The target is a bacterial arsenate reductase.

Target sequence: MTAEPVIIWHNPRCSKSRGALKILEERGVPHEVRLYLENPPSVAEIEDVMAKLGITDPRQMMRKKEPEYRELGLQDADRAQLIRAMAEHPRLIERPILIREDRAIIARPPELAEDFLAA

Starting antibody Fv, with the heavy and light chains each numbered sequentially: VH: EVQLVESGGGLVQPGGSLRLSCAASGFDFEYDTSHWVRQAPGKGLEWVASIDTDDDTTSYADSVKGRFTISADTSKNTAYLQMNSLRAEDTAVYYCAREALLLDKKGKPTAGPVYWGQGTLVTVSS VL: DIQMTQSPSSLSASVGDRVTITCRASQSISSELAWYQQKPGKAPKLLIYSADNLLSGVPSRFSGSRSGTDFTLTISSLQPEDFATYYCQQSDLLKDIYTFGQGTKVEIK

Computed backbone of the complex, before any changes:
């Protein structure tokens, strides 16, 4: 019925993240901005987002090029370790993530936000 | 203090190649968008190319597509512009620019190209 | 492609004058607009971002505004250090394309 606001996990330094946010703003879509680098998600929030993304492997939402990935030995880590690593080191989280109700996407490229909003 | 230093400019014949570098210092170790912007003598500014070091996506002005390649080495905090098949109209001062975090009037974060180097001159002449 | 039409291409003014420079975008899309100042032999300097946000450290005599596809830079009381060339620049964050206006040279009368 009434659509809940879209939550965007946002990094302003990322052009893809700014592009997705711009789509929300220009379409007049109710939304809430989560600056996840300043307000990190909990393990529970990450698991919830993984379910909404439809993924079971945390690496599918991770930035493996970040120095912390190598420095923490995450190439050999199990699922629980990867999720905890994202909660403790939010730079490991791929962005932007758009979340609404029971669905989420990683909007890379940002134009995927338009398809997300149409569904 | 944030500094961007361009290098690699010089005199080259039409059809030649040059590689420009933009070394950054004084930045946090975050991945940002880097830009190349050029200015021909007595002319205005023209955007040339950008790279998002986050995922290495690139974009180019139509005037340079297929001839120029932007790249970055985040371990050296350096962006590059490989310029091939140079033409006289490519003669310009080439500036690099890097984006920084900014706040709007409502305190909402955004970004923009705050940091610029002093430029390096490329002259393409027969 | 988005075209940025900047006007005027040049103007002459005296210290204390109010100066207005306009950029018109050829279409409205997901975009950001910035204003730059450039002095001879120097790199451009960002003044205004997101149409009307003054960068920290830029004098308050500079302001930006938007009306539809028309964007305006205003200098309320021109100072000797403001004689320079000014550029608008549009960023298309969806296509990662960036377009400068052709510039406005502000000269001493």
């Amino acid at each position: 019925m009434t659509a809940e606001p879209v939550i965007i996990w946002h990094n302003p330094r990322c052009s893809k993240s700014r592009g997705a946010l711009k789509i929300l703003e220009e379409r007049g879509v109710p939304h809430e901005v989560r600056l996840y680098l300043e307000n990190p998600p909990s393990v529970a929030e990450i698991e919830d987002v993984m379910a909404k993304l439809g993924i079971t492997d945390p690496r599918q939402m991770m930035r493996k090029k970040e120095p912390e990935y190598r420095e923490l030995g995450l190439q050999d880590a199990d699922r629980a370790q990867l999720i905890r690593a994202m909660a403790e080191h939010p730079r490991l989280i791929e962005r932007p993530i758009l979340i609404r109700e029971d669905r989420a996407i990683i909007a890379r490229p940002p134009e995927l936000a338009e398809d997300f909003l149409a569904a | 203090e944030v500094q961007l230093v361009e290098s690699g400019g010089g005199l080259v014949q039409p059809g030649g190649s040059l590689r420009l570098s933009c070394a950054a210092s004084g930045f946090d170790f975050e991945y940002d968008t880097s830009h190349w912007v050029r200015q021909a003598p007595g002319k205005g500014l023209e955007w040339v190319a950008s790279i998002d070091t986050d995922d290495d996506t690139t974009s180019y002005a139509d005037s340079v597509k297929g001839r120029f390649t932007i790249s970055a080495d985040t371990s050296k905090n350096t962006a590059y512009l490989q310029m091939n098949s140079l033409r006289a109209e490519d003669t310009a001062v080439y500036y690099c620019a890097r984006e920084a975090l900014l706040l709007d009037k409502k305190g909402k974060p955004t970004a923009g190209p705050v940091y610029w180097g002093q430029g390096t001159l490329v002259t393409v002449s027969s | 492609d988005i075209q940025m039409t900047q006007s005027p291409s040049s103007l002459s003014a005296s210290v204390g004058d109010r100066v207005t420079i306009t950029c018109r975008a050829s279409q409205s899309i997901s975009s950001e607009l910035a204003w730059y100042q450039q002095k001879p032999g120097k790199a451009p300097k960002l003044l205004i971002y997101s149409a009307d946000n003054l960068l920290s450290g830029v004098p308050s005599r500079f302001s930006g505004s938007r009306s539809g596809t028309d964007f305006t830079l205003t200098i309320s009381s021109l100072q000797p250090e403001d004689f320079a060339t000014y550029y608008c620049q549009q960023s298309d964050l969806l296509k990662d394309i960036y377009t400068f206006g052709q510039g406005t040279k502000v000269e001493i009368k």

All structures here are computed models of the target with its binder, and the binding outcomes drawn from them are predictions, not measurements.

The first mutant, light p.Glu32Trp in CDR-L1, is predicted to bind more weakly than the starting design, our initial reference. Light Glu32 forms a salt bridge with target Lys22. Tryptophan removes the charge and adds a bulky ring, and either change could matter, but the mutant yields no reliable pose to inspect.

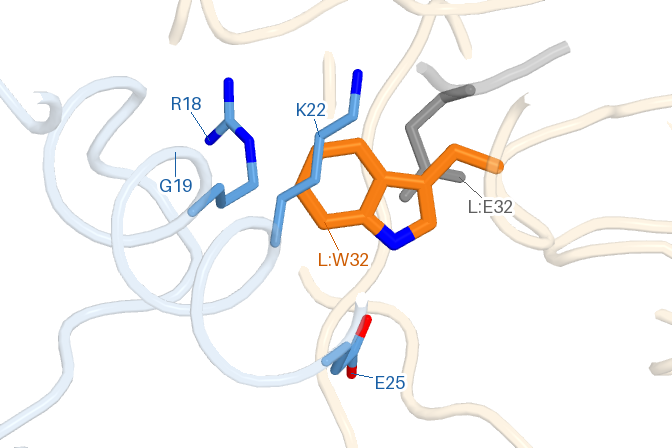
Light p.Glu32Trp near target Arg18, Lys22 and Glu25, with the old side chain gray, the new one orange and the target's residues blue. The close-ups each come from a single predicted structure, whose polar contacts are dashed; the text goes by what most predictions agree on, which may be fewer bonds.

Heavy p.Tyr31Arg, in CDR-H1, is predicted to boost binding greatly. The tyrosine only grazes the target, whereas arginine forms a salt bridge with target Glu66 and lies against target Arg91. Its long, flexible side chain apparently reaches an acidic partner, outweighing the positive charges of target Arg63 and Arg91 nearby. Other contacts shift too: light Arg66 pairs with target Glu26, while heavy Asp52 loses its bonds to target Ser15 and Lys16. This mutant becomes the reference.

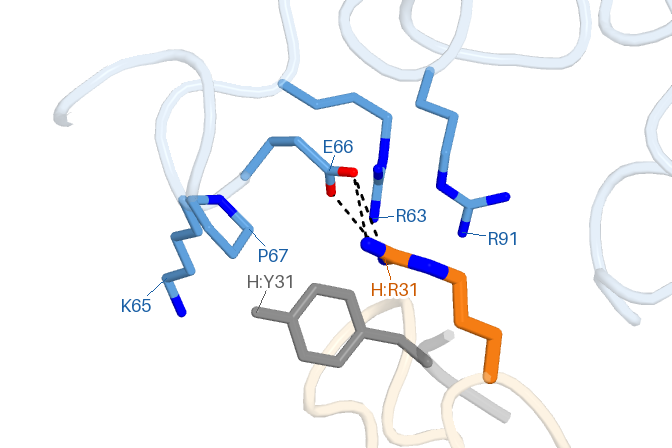
Heavy p.Tyr31Arg with target Arg63, Lys65, Glu66 and Arg91.

With heavy p.Leu101Tyr, in CDR-H3, predicted binding is much weaker. The reference leucine rests against target Pro12 and Arg13, and the tyrosine mutant cannot be placed with confidence. A larger, rigid ring with a polar tip may fit this spot poorly, so leucine stays.

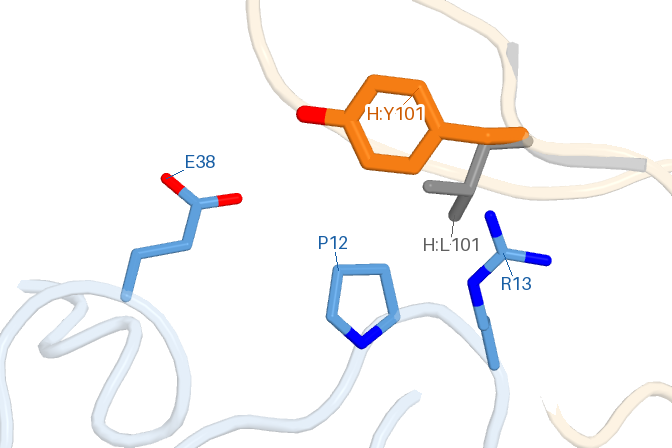
Heavy p.Leu101Tyr beside target Pro12, Arg13 and Glu38.

Light p.Ser30Asp, in CDR-L1, is predicted to diminish binding sharply. In the reference, the serine just brushes target Gly19, Lys22 and Ile23. Aspartate presses against target Glu26, and repulsion between the two carboxylates is the likely cost. Serine is retained.

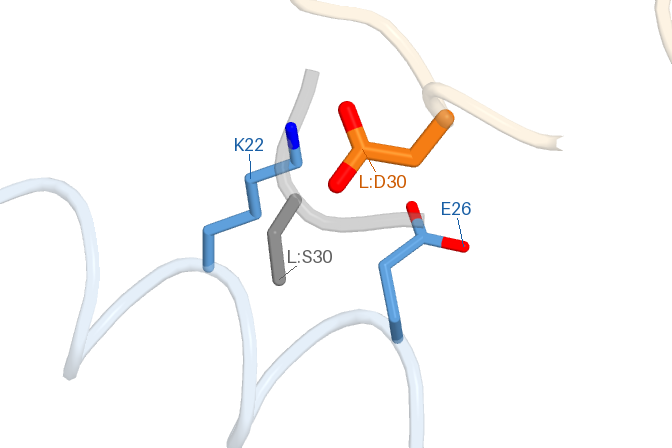
Light p.Ser30Asp near target Lys22 and Glu26, with the old binder overlaid on the new pose.

The mutant heavy p.Arg31Asp + heavy p.Asp56Glu + light p.Glu32Tyr is predicted to bind far more weakly. It gives no dependable pose. Reversing the charge at heavy 31 would turn attraction to target Glu66 into repulsion, a plausible cause. Heavy Asp56 and light Glu32 make only marginal contact with target Lys65 and Lys22 in the reference, but their replacements could also contribute. None of the substitutions is kept.

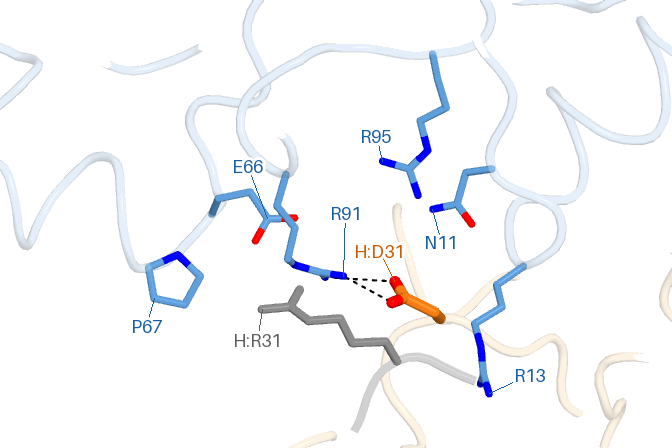
Heavy p.Arg31Asp among target Arg13, Glu66, Arg91 and Arg95.

Heavy p.Asp52Glu, in CDR-H2, is predicted to tighten binding. The reference aspartate skims target Arg13, Cys14 and Ser15, while glutamate hydrogen-bonds to both the backbone and the side chain of Ser15. One extra methylene seems to bring the same charged group within reach. Although light Asp96 loses a salt bridge to target Lys16, this mutant is the new reference.

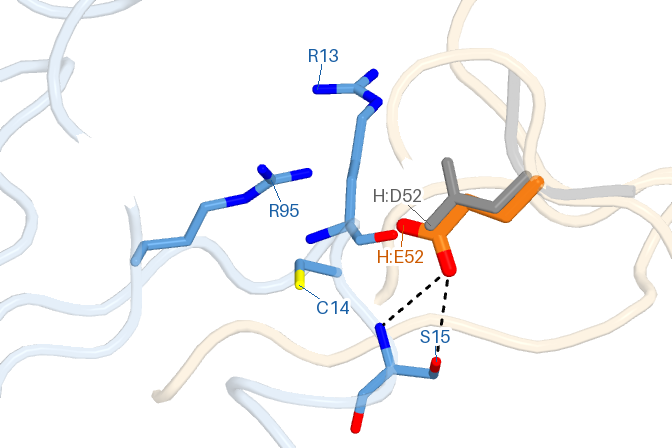
Heavy p.Asp52Glu next to target Arg13, Cys14, Ser15 and Arg95.

For heavy p.Glu52Ser + heavy p.Glu99Tyr + light p.Asp96Tyr, the prediction is a large drop in binding. Serine at heavy 52 hardly reaches target Ser15. In CDR-H3, heavy Tyr99 trades a salt bridge with target Arg18 for simple packing, and in CDR-L3, light Tyr96 likewise gives up a hydrogen bond to target Ser15. Heavy Arg31 also loses target Glu66. Packing appears to be a poor replacement for these polar bonds, though the blame cannot be divided. The reference stands.

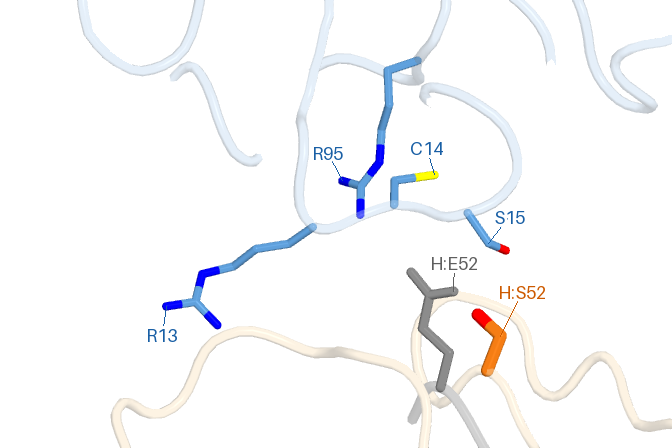
Heavy p.Glu52Ser with target Arg13, Cys14, Ser15 and Arg95.

Heavy p.Pro109Val, in CDR-H3, is predicted to diminish binding. Proline sits against both target Pro12 and Leu35, whereas valine keeps only Pro12. The ring probably covers this nonpolar patch better and may also hold the loop in shape, so proline remains.

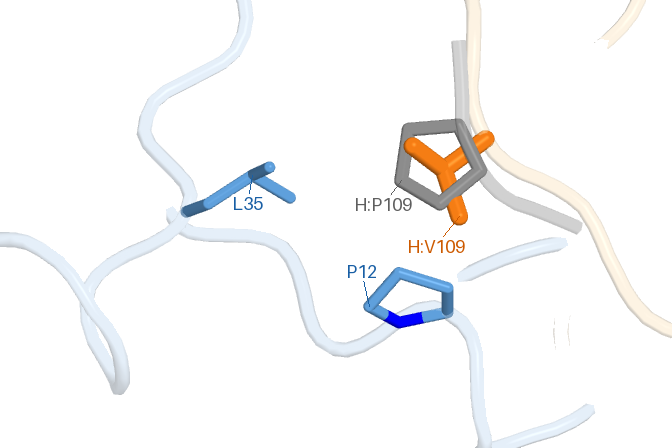
Heavy p.Pro109Val beside target Pro12 and Leu35.

Combining heavy p.Arg31Gln + heavy p.Glu52Arg + heavy p.Asp56Asn gives much weaker predicted binding. Neutral heavy Gln31 lacks the salt bridge to target Glu66, heavy Arg52 loses the hydrogen bonds to target Ser15, and heavy Asn56 drops an already faint contact with target Lys65. Losing two acids while placing arginine at heavy 52 probably suits this basic surface badly. The set is discarded.

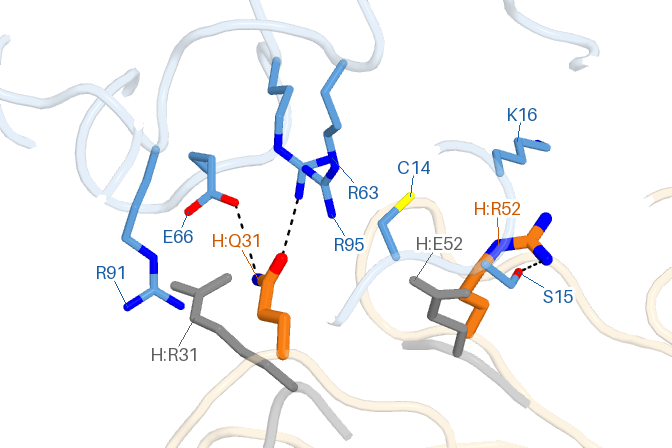
Heavy p.Glu52Arg and heavy p.Arg31Gln near target Ser15, Lys16, Arg63, Glu66 and Arg91.

Heavy p.Arg31Tyr + heavy p.Thr57Arg + heavy p.Leu101Phe is predicted to bind much more weakly. The restored heavy Tyr31 hydrogen-bonds to target Glu66 but cannot form a salt bridge. In CDR-H2, heavy Arg57 replaces a hydrogen bond to target Lys16 with an encounter between like charges. Heavy Phe101 still contacts target Pro12 and Arg13. The earlier single substitution at heavy 31 suggests that reverting it is costly, but the others may add to the loss. The reference is unchanged.

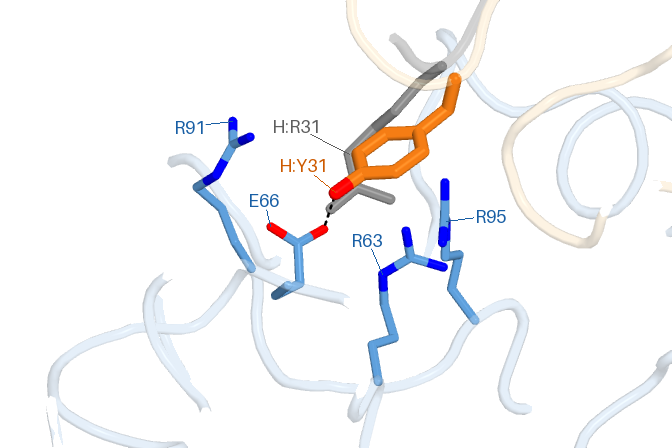
Heavy p.Arg31Tyr with target Arg63, Glu66, Arg91 and Arg95, the old binder superimposed on the new pose.

Heavy p.Leu101Met lowers predicted binding. Methionine touches target Pro12 and Arg13 just as leucine does, and heavy Lys108 even gains contact with target Leu21, so the contacts do not explain the decline. Leucine's compact, branched shape may simply fit better than a flexible chain or a ring, and it is kept.

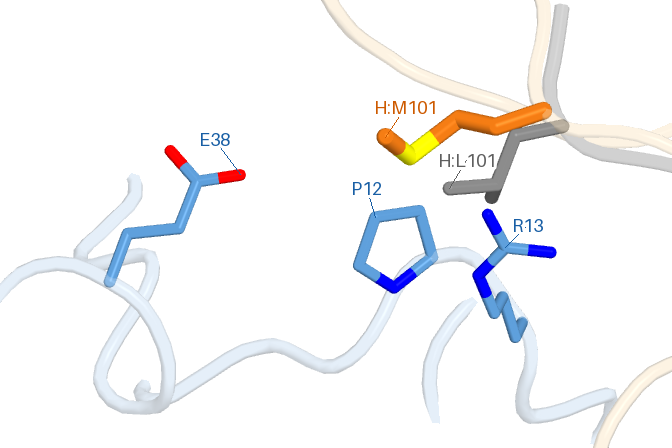
Heavy p.Leu101Met against target Pro12 and Arg13.

The mutant heavy p.Glu30Arg + heavy p.Thr57Ile + light p.Leu94Ile is predicted to bind more tightly. Heavy 30, in CDR-H1, has no lasting target contact before or after. Heavy Ile57 exchanges a hydrogen bond to target Lys16 for packing, presumably along the lysine's hydrocarbon stem. In CDR-L3, light Ile94 keeps target Pro110 and Glu111, leaves Gly19 and Ile23, and hydrogen-bonds through its backbone to Lys16. Light Ile29 now meets target Ile23 and Arg27, and the salt bridges of heavy Asp54 and Asp55 rearrange. The interface may settle more snugly, but no single substitution can be credited. All three enter the reference.

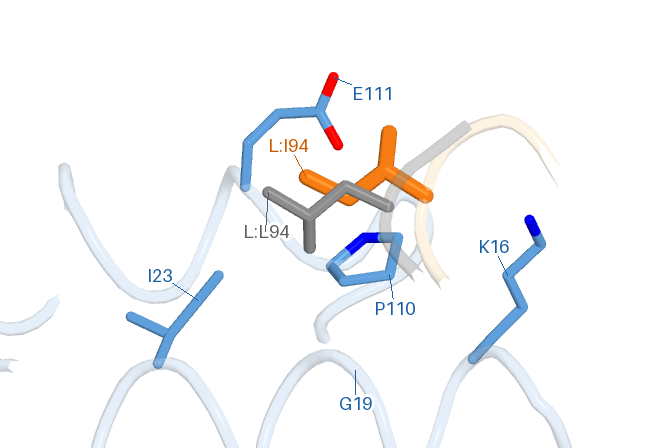
Light p.Leu94Ile among target Lys16, Gly19, Ile23, Pro110 and Glu111.

Heavy p.Ser34Ile, in CDR-H1, is predicted to weaken binding. Neither residue steadily touches the target, and heavy Asp54 actually gains salt bridges to target Arg63 and Arg95. The contacts offer no explanation, though added bulk might disturb the antibody's own loops. Serine stays.

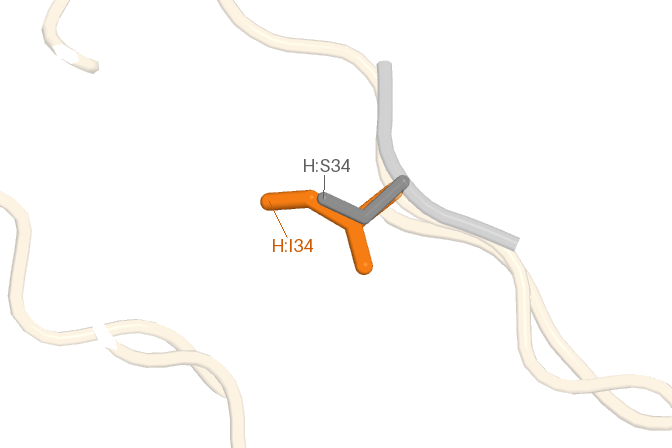
Heavy p.Ser34Ile, with no target residue close enough to draw.

Heavy p.Leu103Ile + heavy p.Lys105Ser + light p.Ser91Asp leaves predicted binding essentially unchanged. The two CDR-H3 positions make no sustained target contact in either form, and light Asp91, in CDR-L3, only edges up to target Arg18. An opposite charge seems to offer little without a firm pairing. The reference is retained.

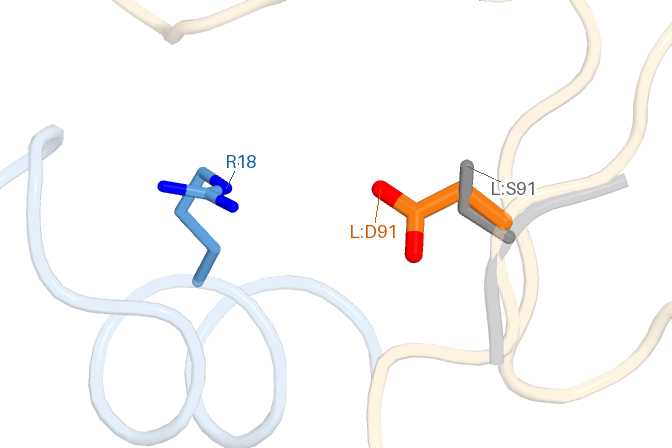
Light p.Ser91Asp near target Arg18.

The best design overall carries heavy p.Glu30Arg + heavy p.Tyr31Arg + heavy p.Asp52Glu + heavy p.Thr57Ile + light p.Leu94Ile. It has a confidently modeled interface and is predicted to bind far more tightly than the start.

Final sequence: VH: EVQLVESGGGLVQPGGSLRLSCAASGFDFRRDTSHWVRQAPGKGLEWVASIETDDDITSYADSVKGRFTISADTSKNTAYLQMNSLRAEDTAVYYCAREALLLDKKGKPTAGPVYWGQGTLVTVSS VL: DIQMTQSPSSLSASVGDRVTITCRASQSISSELAWYQQKPGKAPKLLIYSADNLLSGVPSRFSGSRSGTDFTLTISSLQPEDFATYYCQQSDLIKDIYTFGQGTKVEIK

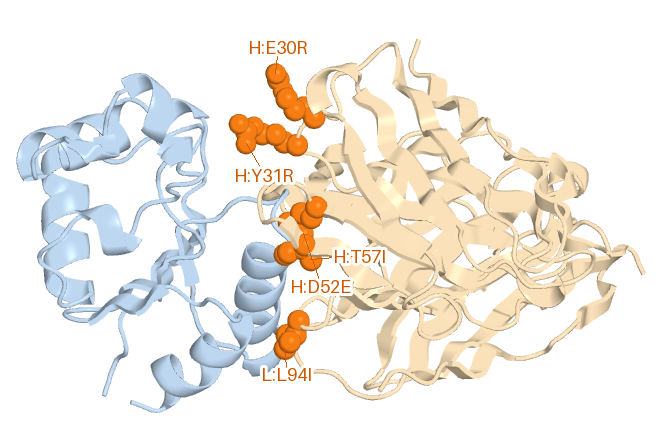
The whole final complex, with the target pale blue, the binder pale orange and side chains that differ from the start as orange spheres.

Against this target, the predictions favor a largely acidic binding surface with well-placed positive charges. The clearest preferences are arginine at heavy 31, reaching target Glu66, and glutamate at heavy 52, long enough to bond with target Ser15. In the final model, heavy Asp55 engages target Arg63, Arg95 and Arg108, while heavy Asp32, Asp56 and Glu99 pair with target Arg13, Lys65 and Arg18. Light Glu32 and Asp96 meet target Lys22 and Lys16, and heavy Lys108 and light Arg66 answer target Glu25 and Glu26. Most of these pairs were never tested alone.

Around target Pro12 and Leu35, the predictions favor compact nonpolar side chains: leucine at heavy 101 and proline at heavy 109. Isoleucines at heavy 57 and light 94 suit the surroundings of target Lys16, though their support comes only from a combined mutant. They argue against an acid at light 30 facing target Glu26, tryptophan at light 32, tyrosine or methionine at heavy 101, isoleucine at heavy 34, and combinations that strip away the charged side chains at heavy 31 and 52.